User: The target is a nucleotidyltransferase: MRVEIIIGGGVESMADGVIELIVTIVEDYAREIRKRENEVAGIYLYGSYAKGVSSSDSDIDVAIVIDRKEVDVFDEQLKYMRYRRKIDTRIEPHIFIKDELSSDIFWGSIKNQLIKIA

The starting antibody Fv, numbered sequentially along its heavy chain (HC) and light chain (LC), is: VH: QVQLVQSGAEVKKPGSSVKVSCKASGGSIKHHLISWVRQAPGQGLEWMGGIIPVSGTANYAQKFQGRVTITADESTSTAYMELSSLRSEDTAVYYCARDFGEGRFWYGLPIGGFDIWGQGTTVTVSS VL: QSALTQPASVSASPGQSITISCTGTSSDIGRYGSVSWYQQHPGKAPKLLIFDDFLPGSGVSHRFSGSKSGNTASLTISGLQAEDEADYYCSSSTRRPFTVFGTGTKVTVL

Co-folded model of the target and the binder:
């Protein structure tokens, strides 16, 4: 489906505008994380928005790869949920440990859809 | 498992053209970047260009702009690379490679890497 | 477009660790370049080891790890084994799909 723009009669996909807005939101989230955390190896968008199949009610799925060996994933999850507070409450952080990625089944299922944020 | 099978070896004269095919089986390449990478004897890898089949458009390395044409046929799951005005320095093994990232268009293309490679096609250009 | 610079060769004994460097400019690598690493055995197509600087490819041993600092990326192979003897290439992309490969490094297991 296409959305026409008056200027020059050009046509753009509606998915283009949505993904750009979501990327901007996640960039803001990443900046908040980087202010407070120095052991984050990477921050990525995945899920329905990354795949272009989202609705307005979809979560904004964010993968956060931590470069630290001993991590309580539950406590980290709570911390990263607090960081989204003034940014967008649709953000759903998912914590990954860098040294465990090769054996992480869920990581394996999402790694072909990752959009790099930071 | 996705496999990429390329057309057979070619011997060409300078000034001619070659068209190499890359057929996928065991999965779709429709939403994947399919790239062409060459390797001259004893040399390193060199990216030539690529296509996302569903987009119908290709991007080329500046070195090859004007001499290379990359296309795809979704109905046969086949990508093609045609290199024209061949010279002896075009003698190389030509690989097609699939990037595992899935995207419909060039914008918002996910990060990826070339996880599936064809077996390579040797093109020899001699006078 | 200049190739990324790698050492021509590196050698070590079984069980040791080696590090292969991959150096470009800030426009080739830097903060925004997405670096991948490939292994190529003689007569074979390359195999993806690492993507996006440090992320492991599917089924790739934990012995392979990647990192990036400034304009230099590094591949580390720990616990070197005979089958690791191969050519290794880095690549970088600052804007998809455009890709620049490194010059390649021959790894010899002594």
């Amino acid at each position: 489906m296409r959305v026409e723009i008056i200027i020059g009669g050009g046509v753009e996909s509606m998915a283009d505008g949505v993904i750009e807005l979501i990327v901007t939101i996640v960039e803001d989230y990443a900046r908040e994380i980087r202010k407070r955390e120095n052991e984050v190896a990477g921050i990525y968008l995945y899920g329905s928005y990354a795949k272009g199949v989202s609705s307005s009610d979809s979560d904004i799925d964010v993968a956060i790869v931590i470069d630290r060996k001993e991590v309580d994933v539950f406590d980290e999850q709570l911390k990263y949920m607090r960081y989204r507070r003034k940014i967008d409450t649709r953000i759903e952080p998912h914590i990954f440990i860098k040294d465990e990625l090769s054996s992480d089944i869920f990581w394996g299922s999402i790694k072909n859809q990752l959009i790099k944020i930071a | 498992q996705v496999q990429l099978v390329q057309s057979g070896a070619e011997v060409k004269k300078p000034g001619s053209s070659v068209k190499v095919s890359c057929k996928a089986s065991g999965g779709s390449i429709k939403h994947h970047l399919i790239s062409w990478v060459r390797q001259a004897p004893g040399q390193g890898l060199e990216w030539m260009g690529g296509i996302i089949p569903v987009s119908g458009t290709a991007n080329y390395a500046q070195k090859f702009q004007g001499r290379v044409t990359i296309t795809a046929d979704e109905s046969t799951s086949t990508a093609y690379m045609e290199l024209s005005s061949l010279r002896s320095e075009d003698t190389a093994v030509y690989y097609c490679a699939r990037d595992f990232g899935e995207g419909r268009f060039w914008y918002g293309l996910p990060i990826g890497g070339f996880d599936i490679w064809g077996q390579g096609t040797t093109v020899t250009v001699s006078s | 477009q200049s190739a990324l610079t790698q050492p021509a060769s590196v050698s070590a004994s079984p069980g040791q660790s080696i590090t292969i460097s991959c150096t470009g400019t800030s426009s080739d690598i830097g903060r925004y370049g997405s670096v991948s690493w490939y292994q190529q055995h003689p007569g074979k197509a390359p195999k993806l080891l690492i993507f996006d600087d440090f992320l492991p490819g599917s089924g790739v041993s934990h012995r392979f790890s990647g990192s990036k600092s400034g304009n230099t990326a590094s591949l580390t192979i720990s616990g070197l084994q005979a089958e690791d003897e191969a050519d290794y290439y880095c690549s970088s992309s600052t804007r998809r799909p455009f890709t620049v490969f490194g010059t390649g490094t021959k790894v010899t297991v002594l």

Advisor: All structures and binding effects here are computed, and only experiments could confirm them.

User: What does HC F100->V + LC D52->S + LC P56->D do?

Advisor: Predicted binding is weaker. Originally, HC F100 rests against target N112, LC D52 hydrogen-bonds to target Y44 and forms a salt bridge with K116, and LC P56 lies against target L101 and S102. The variant cannot be placed reliably, but losing a charge pair and putting an acid beside leucine are plausible costs.

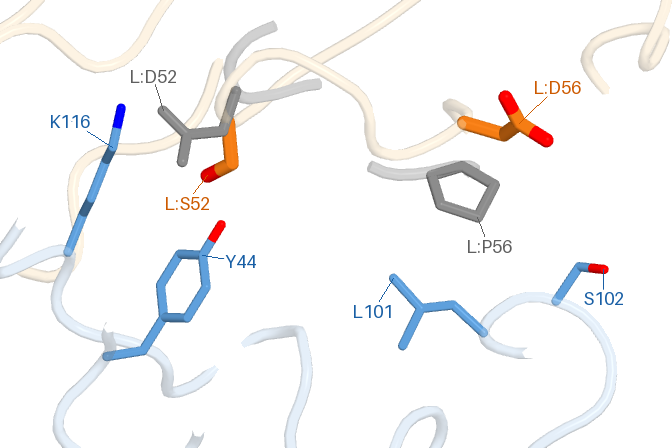
LC D52->S + LC P56->D near target Y44, L101, S102 and K116, with old side chains gray, new ones orange and target residues blue. Only one of the repeated predictions is pictured each time, with dashes for its possible hydrogen bonds; a bond that most other predictions lack is treated as absent in the text.

User: How about HC E102->Y + LC L55->Y + LC S58->A?

Advisor: This design ranks far lower, and its new contacts are uncertain. Alanine cannot keep LC S58's hydrogen bond to target K111, and tyrosine may crowd the spot where LC L55 meets target Y44 and W107. HC E102 bonds to target N112 through its backbone, so that edit is harder to interpret.

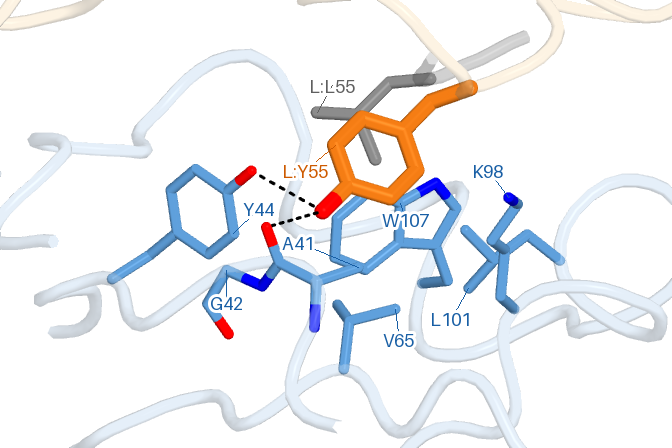
LC L55->Y near target Y44, V65, L101 and W107.

User: And HC Y107->R + HC I111->L?

Advisor: Predicted binding is about the same, so the start remains the working design. In a shifted pose, HC R107 touches target V23 and pairs with E27, where tyrosine had no stable contact. HC L111 keeps isoleucine's packing against target L114 and K116 and adds I115, but loses Y44 and the backbone hydrogen bond to L114. Gains and losses may cancel.

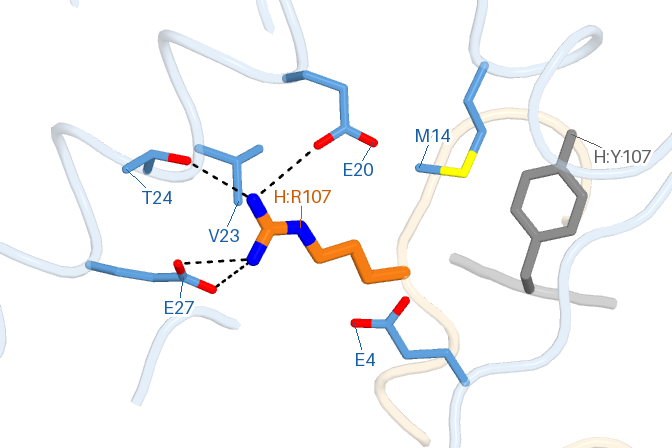
HC Y107->R near target V23 and E27, with the old binder laid onto the new pose.

User: What happens with HC F100->S + HC P110->H + HC I111->Y?

Advisor: It is expected to hurt greatly. The original residues cover target N112, Q113 and L114, respectively, with HC I111 also reaching target Y44 and K116. No dependable pose emerges; shrinking one side chain while enlarging two may spoil the heavy loop's fit.

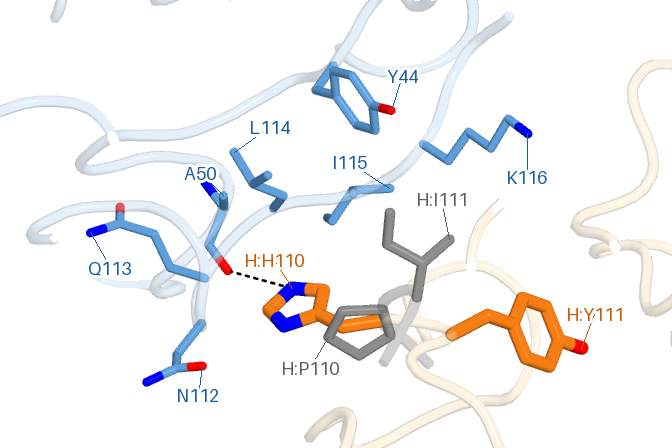
HC P110->H + HC I111->Y near target Y44, Q113, L114 and K116.

User: What about HC Y107->W + LC L55->V + LC G57->A?

Advisor: It ranks lower. Beforehand, HC Y107 has no lasting contact and LC G57 only grazes target K111. Valine may be too short to preserve LC L55's packing against target Y44 and W107, though the new geometry is unclear and no edit is isolated.

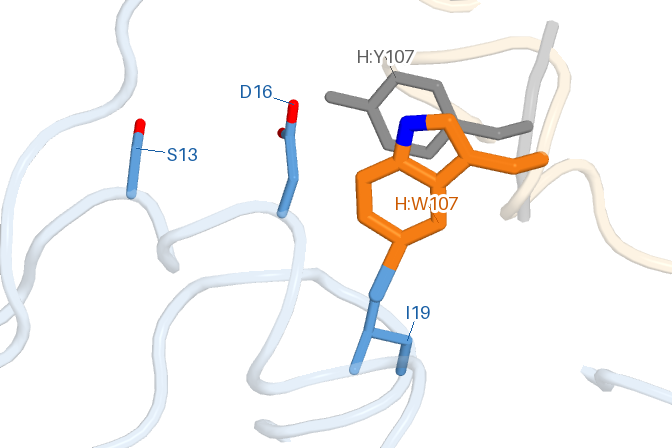
HC Y107->W near target S13, D16 and I19.

User: And HC I111->L + LC R31->L + LC S58->Y?

Advisor: Binding is predicted to be weaker, with no trustworthy pose. LC R31 only brushes target K116, whereas LC S58 hydrogen-bonds to target K111. Since HC I111->L also appears in the neutral design, suspicion leans toward the light-chain edits, although HC R107 could have masked a cost there.

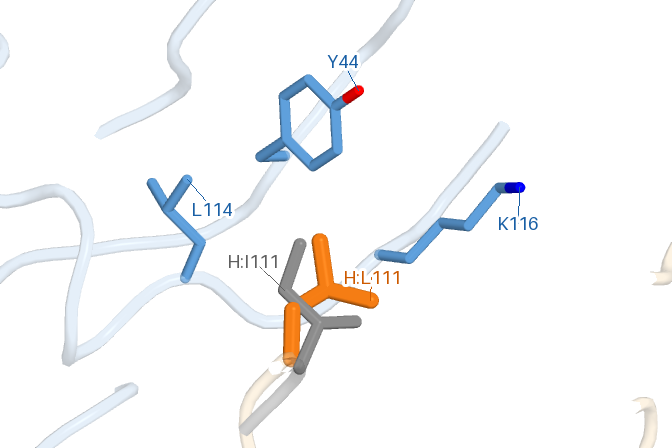
HC I111->L near target Y44, L114 and K116.

User: How does HC Y107->A + HC P110->Y + LC F54->D fare?

Advisor: It ranks far lower. LC F54 normally nestles against target A41, V65 and K98, and HC P110 against target Q113. The new contacts are unresolved, but aspartate probably suits that largely nonpolar patch poorly, and replacing proline may reshape the heavy loop.

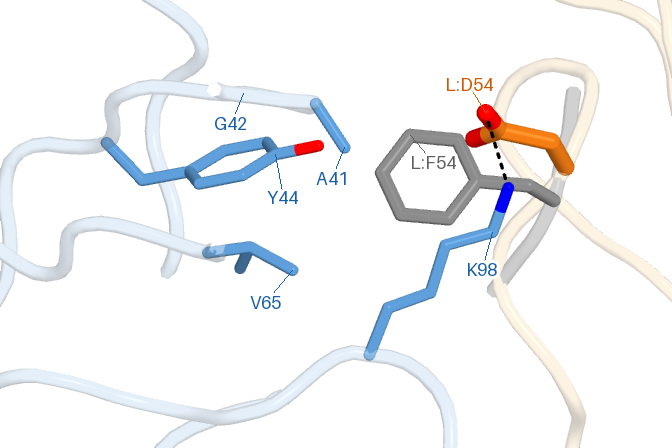
LC F54->D near target A41, V65 and K98.

User: What does LC D52->W + LC F54->D do?

Advisor: Predicted binding is much weaker, and the binder has no reliable placement. Tryptophan cannot form LC D52's salt bridge to target K116, and the LC F54 ring disappears again. Changing just these two suggests that this light-chain loop is an anchor.

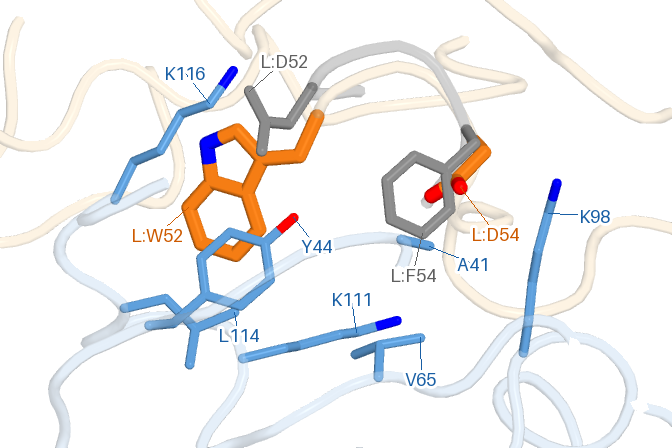
LC D52->W + LC F54->D near target Y44, V65, K98 and K116, with the variant laid onto the earlier pose.

User: And HC I111->N + LC G57->L?

Advisor: The pair is expected to hurt badly. Polar asparagine replaces a hydrophobic side chain lying against target Y44, L114 and K116, while leucine adds bulk where glycine skims target K111. Either could disturb the fit, but there is no firm pose to distinguish them.

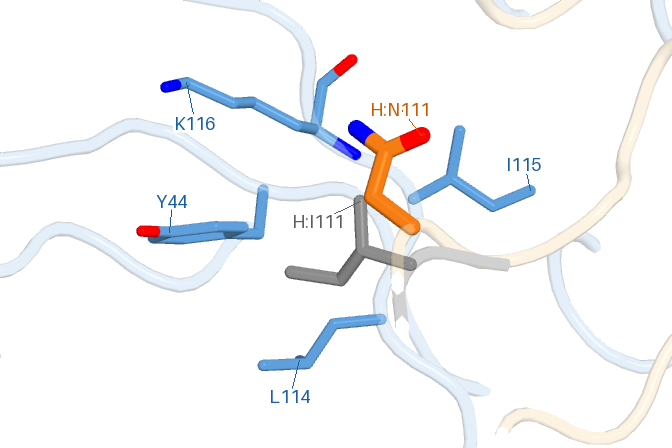
HC I111->N near target Y44, L114, I115 and K116.

User: What about HC G101->N + HC L109->R?

Advisor: This ranks higher and becomes the working design. HC N101 grazes target L114 as well as glycine's neighbor, N112. HC R109 lies against target K116 despite their like charges, where leucine had no consistent partner. The pose shifts: HC Y107 meets target I5, LC F54 leaves target V65, and LC K68 moves away from target K116. These mixed changes do not clearly explain the gain.

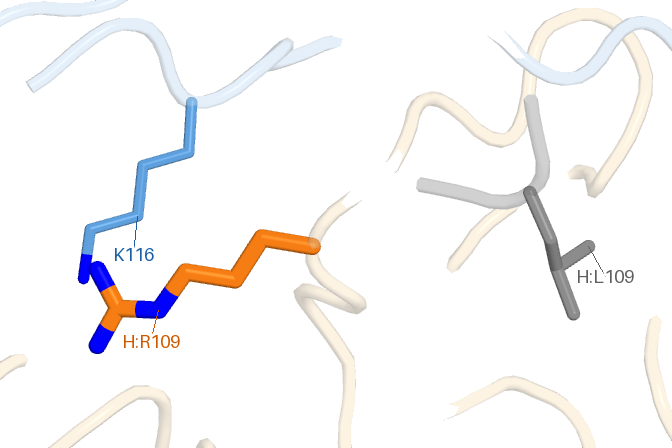
HC L109->R near target K116, with the old binder laid onto the new pose.

User: How about HC F100->R + HC E102->R + LC L55->F?

Advisor: Against the new working design, predicted binding is far weaker. HC F100 rests on target N112, which HC E102 just brushes, and LC L55 sits against target Y44 and W107. The variant's placement is uncertain, but two more arginines may bring repulsion, and phenylalanine may fit leucine's space poorly.

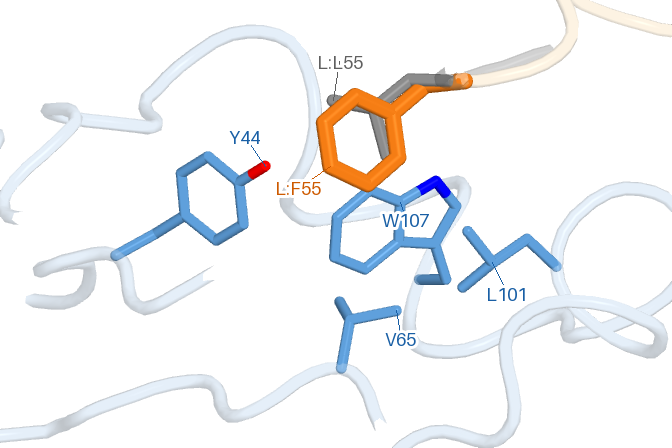
LC L55->F near target Y44, V65, L101 and W107, with the variant laid onto the earlier pose.

User: And HC H31->N + HC F100->N + HC G108->Y?

Advisor: These edits are expected to help greatly, and all carry forward. HC N100 keeps the contact with target N112 and adds a hydrogen bond. HC Y108 presses against target M1, E4 and I19, where glycine hardly reached the surface. HC N31 gives up a faint touch on target E12.

Elsewhere, HC F105 gains target I115, and HC R109 trades its proximity to target K116's charge for a hydrogen bond to the I117 backbone. Better polar pairing and added packing probably both contribute.

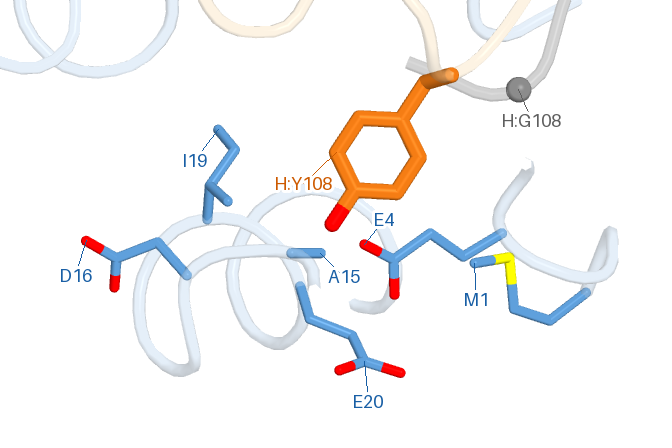
HC G108->Y near target M1, E4 and I19, with the old binder laid onto the new pose.

User: What happens with HC F105->Y + HC P110->G + LC S93->L?

Advisor: Predicted binding is stronger, making this the working design. HC Y105 retains phenylalanine's contacts with target I19, G52 and I115, adds V3, I5 and A50, and hydrogen-bonds to D16. HC G110 grazes target L114 where proline no longer had a steady contact, and HC R109 switches its bond from target I117 to the K116 backbone. LC position 93 stays unengaged. Tyrosine's hydroxyl is an appealing explanation, but glycine's flexibility may matter too.

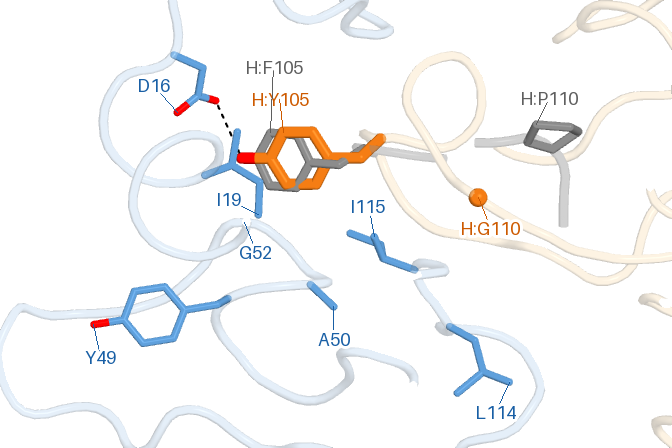
HC F105->Y + HC P110->G near target D16, I19, A50, L114 and I115.

User: And HC E102->N + HC Y105->W?

Advisor: The design ranks far lower. HC N102 keeps the backbone bond to target N112 but packs against Q113 instead. HC W105 bonds to the target A50 backbone, losing the D16 hydrogen bond and contacts with V3, I5 and G52. HC N100 also lets go of target N112, suggesting that the disturbance spreads along the loop.

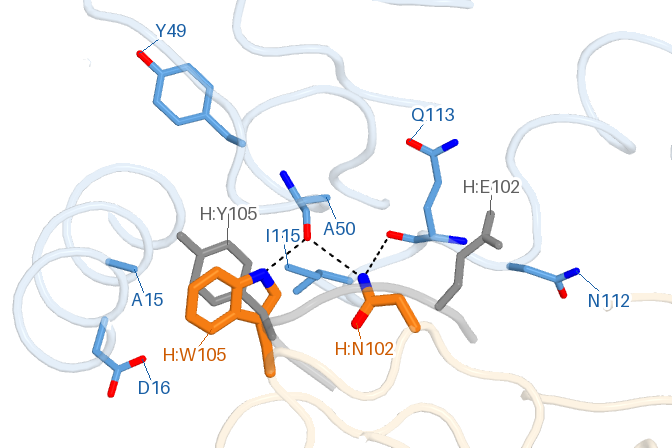
HC E102->N + HC Y105->W near target D16, A50, N112 and Q113.

User: What does HC N101->F + HC Y107->F + LC F54->S do?

Advisor: It is expected to hurt severely. In the working design, HC N101 hydrogen-bonds to the target L114 backbone; phenylalanine exchanges that for packing against Q113 and I115. HC F107 loses only marginal contacts. LC S54 scarcely reaches target A41 and K98, whereas the ring covered both plus Y44 and V65. The lost bond and uncovered patch are the likely costs.

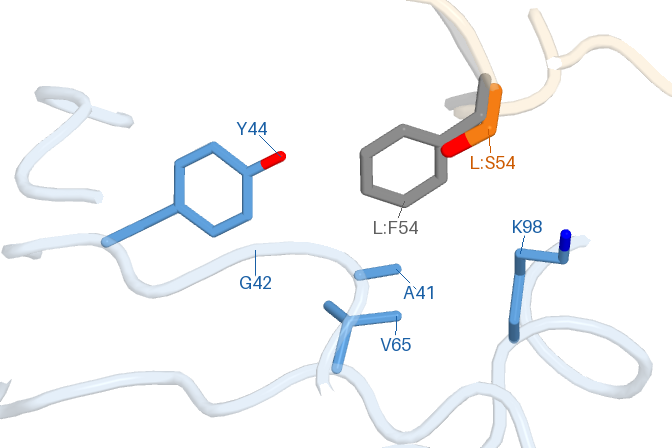
LC F54->S near target A41, Y44, V65 and K98.

User: Which design is best overall?

Advisor: The one carrying HC H31->N + HC F100->N + HC G101->N + HC F105->Y + HC G108->Y + HC L109->R + HC P110->G + LC S93->L, whose predicted binding is far stronger than the start's.

Its sequence is: VH: QVQLVQSGAEVKKPGSSVKVSCKASGGSIKNHLISWVRQAPGQGLEWMGGIIPVSGTANYAQKFQGRVTITADESTSTAYMELSSLRSEDTAVYYCARDNNEGRYWYYRGIGGFDIWGQGTTVTVSS VL: QSALTQPASVSASPGQSITISCTGTSSDIGRYGSVSWYQQHPGKAPKLLIFDDFLPGSGVSHRFSGSKSGNTASLTISGLQAEDEADYYCSSLTRRPFTVFGTGTKVTVL

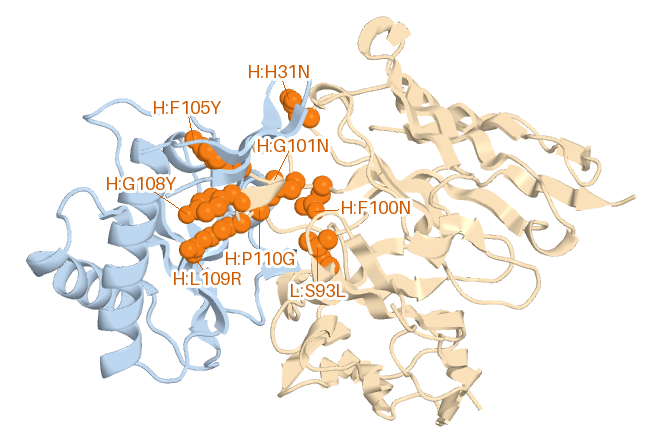
The final complex, with the target pale blue, the binder pale orange and side chains that differ from the start as orange spheres.

User: What does this target want from a binder?

Advisor: The predictions favor a third heavy-chain loop that combines hydrogen bonds with aromatic packing. Small amides at HC N100 and N101 pair with target N112 and the L114 backbone. HC Y105 and Y108 cover the nonpolar surface around target V3 and I19, with the former also bonding to target D16. HC R109 ends up in a salt bridge with target E27, while hydrophobic HC I111 meets target Y44, L114 and K116.

On the light chain, they favor keeping the second loop: acidic LC D52 for target K116, aromatic LC F54 for the patch around target V65, LC L55 against target W107, LC P56 against target L101, and small, polar LC S58 for target K111.

They disfavor polar replacements for LC F54, resizing LC L55, asparagine or tyrosine at HC 111, and tryptophan at HC 105. Because every design combines edits, these preferences for individual positions remain inferences.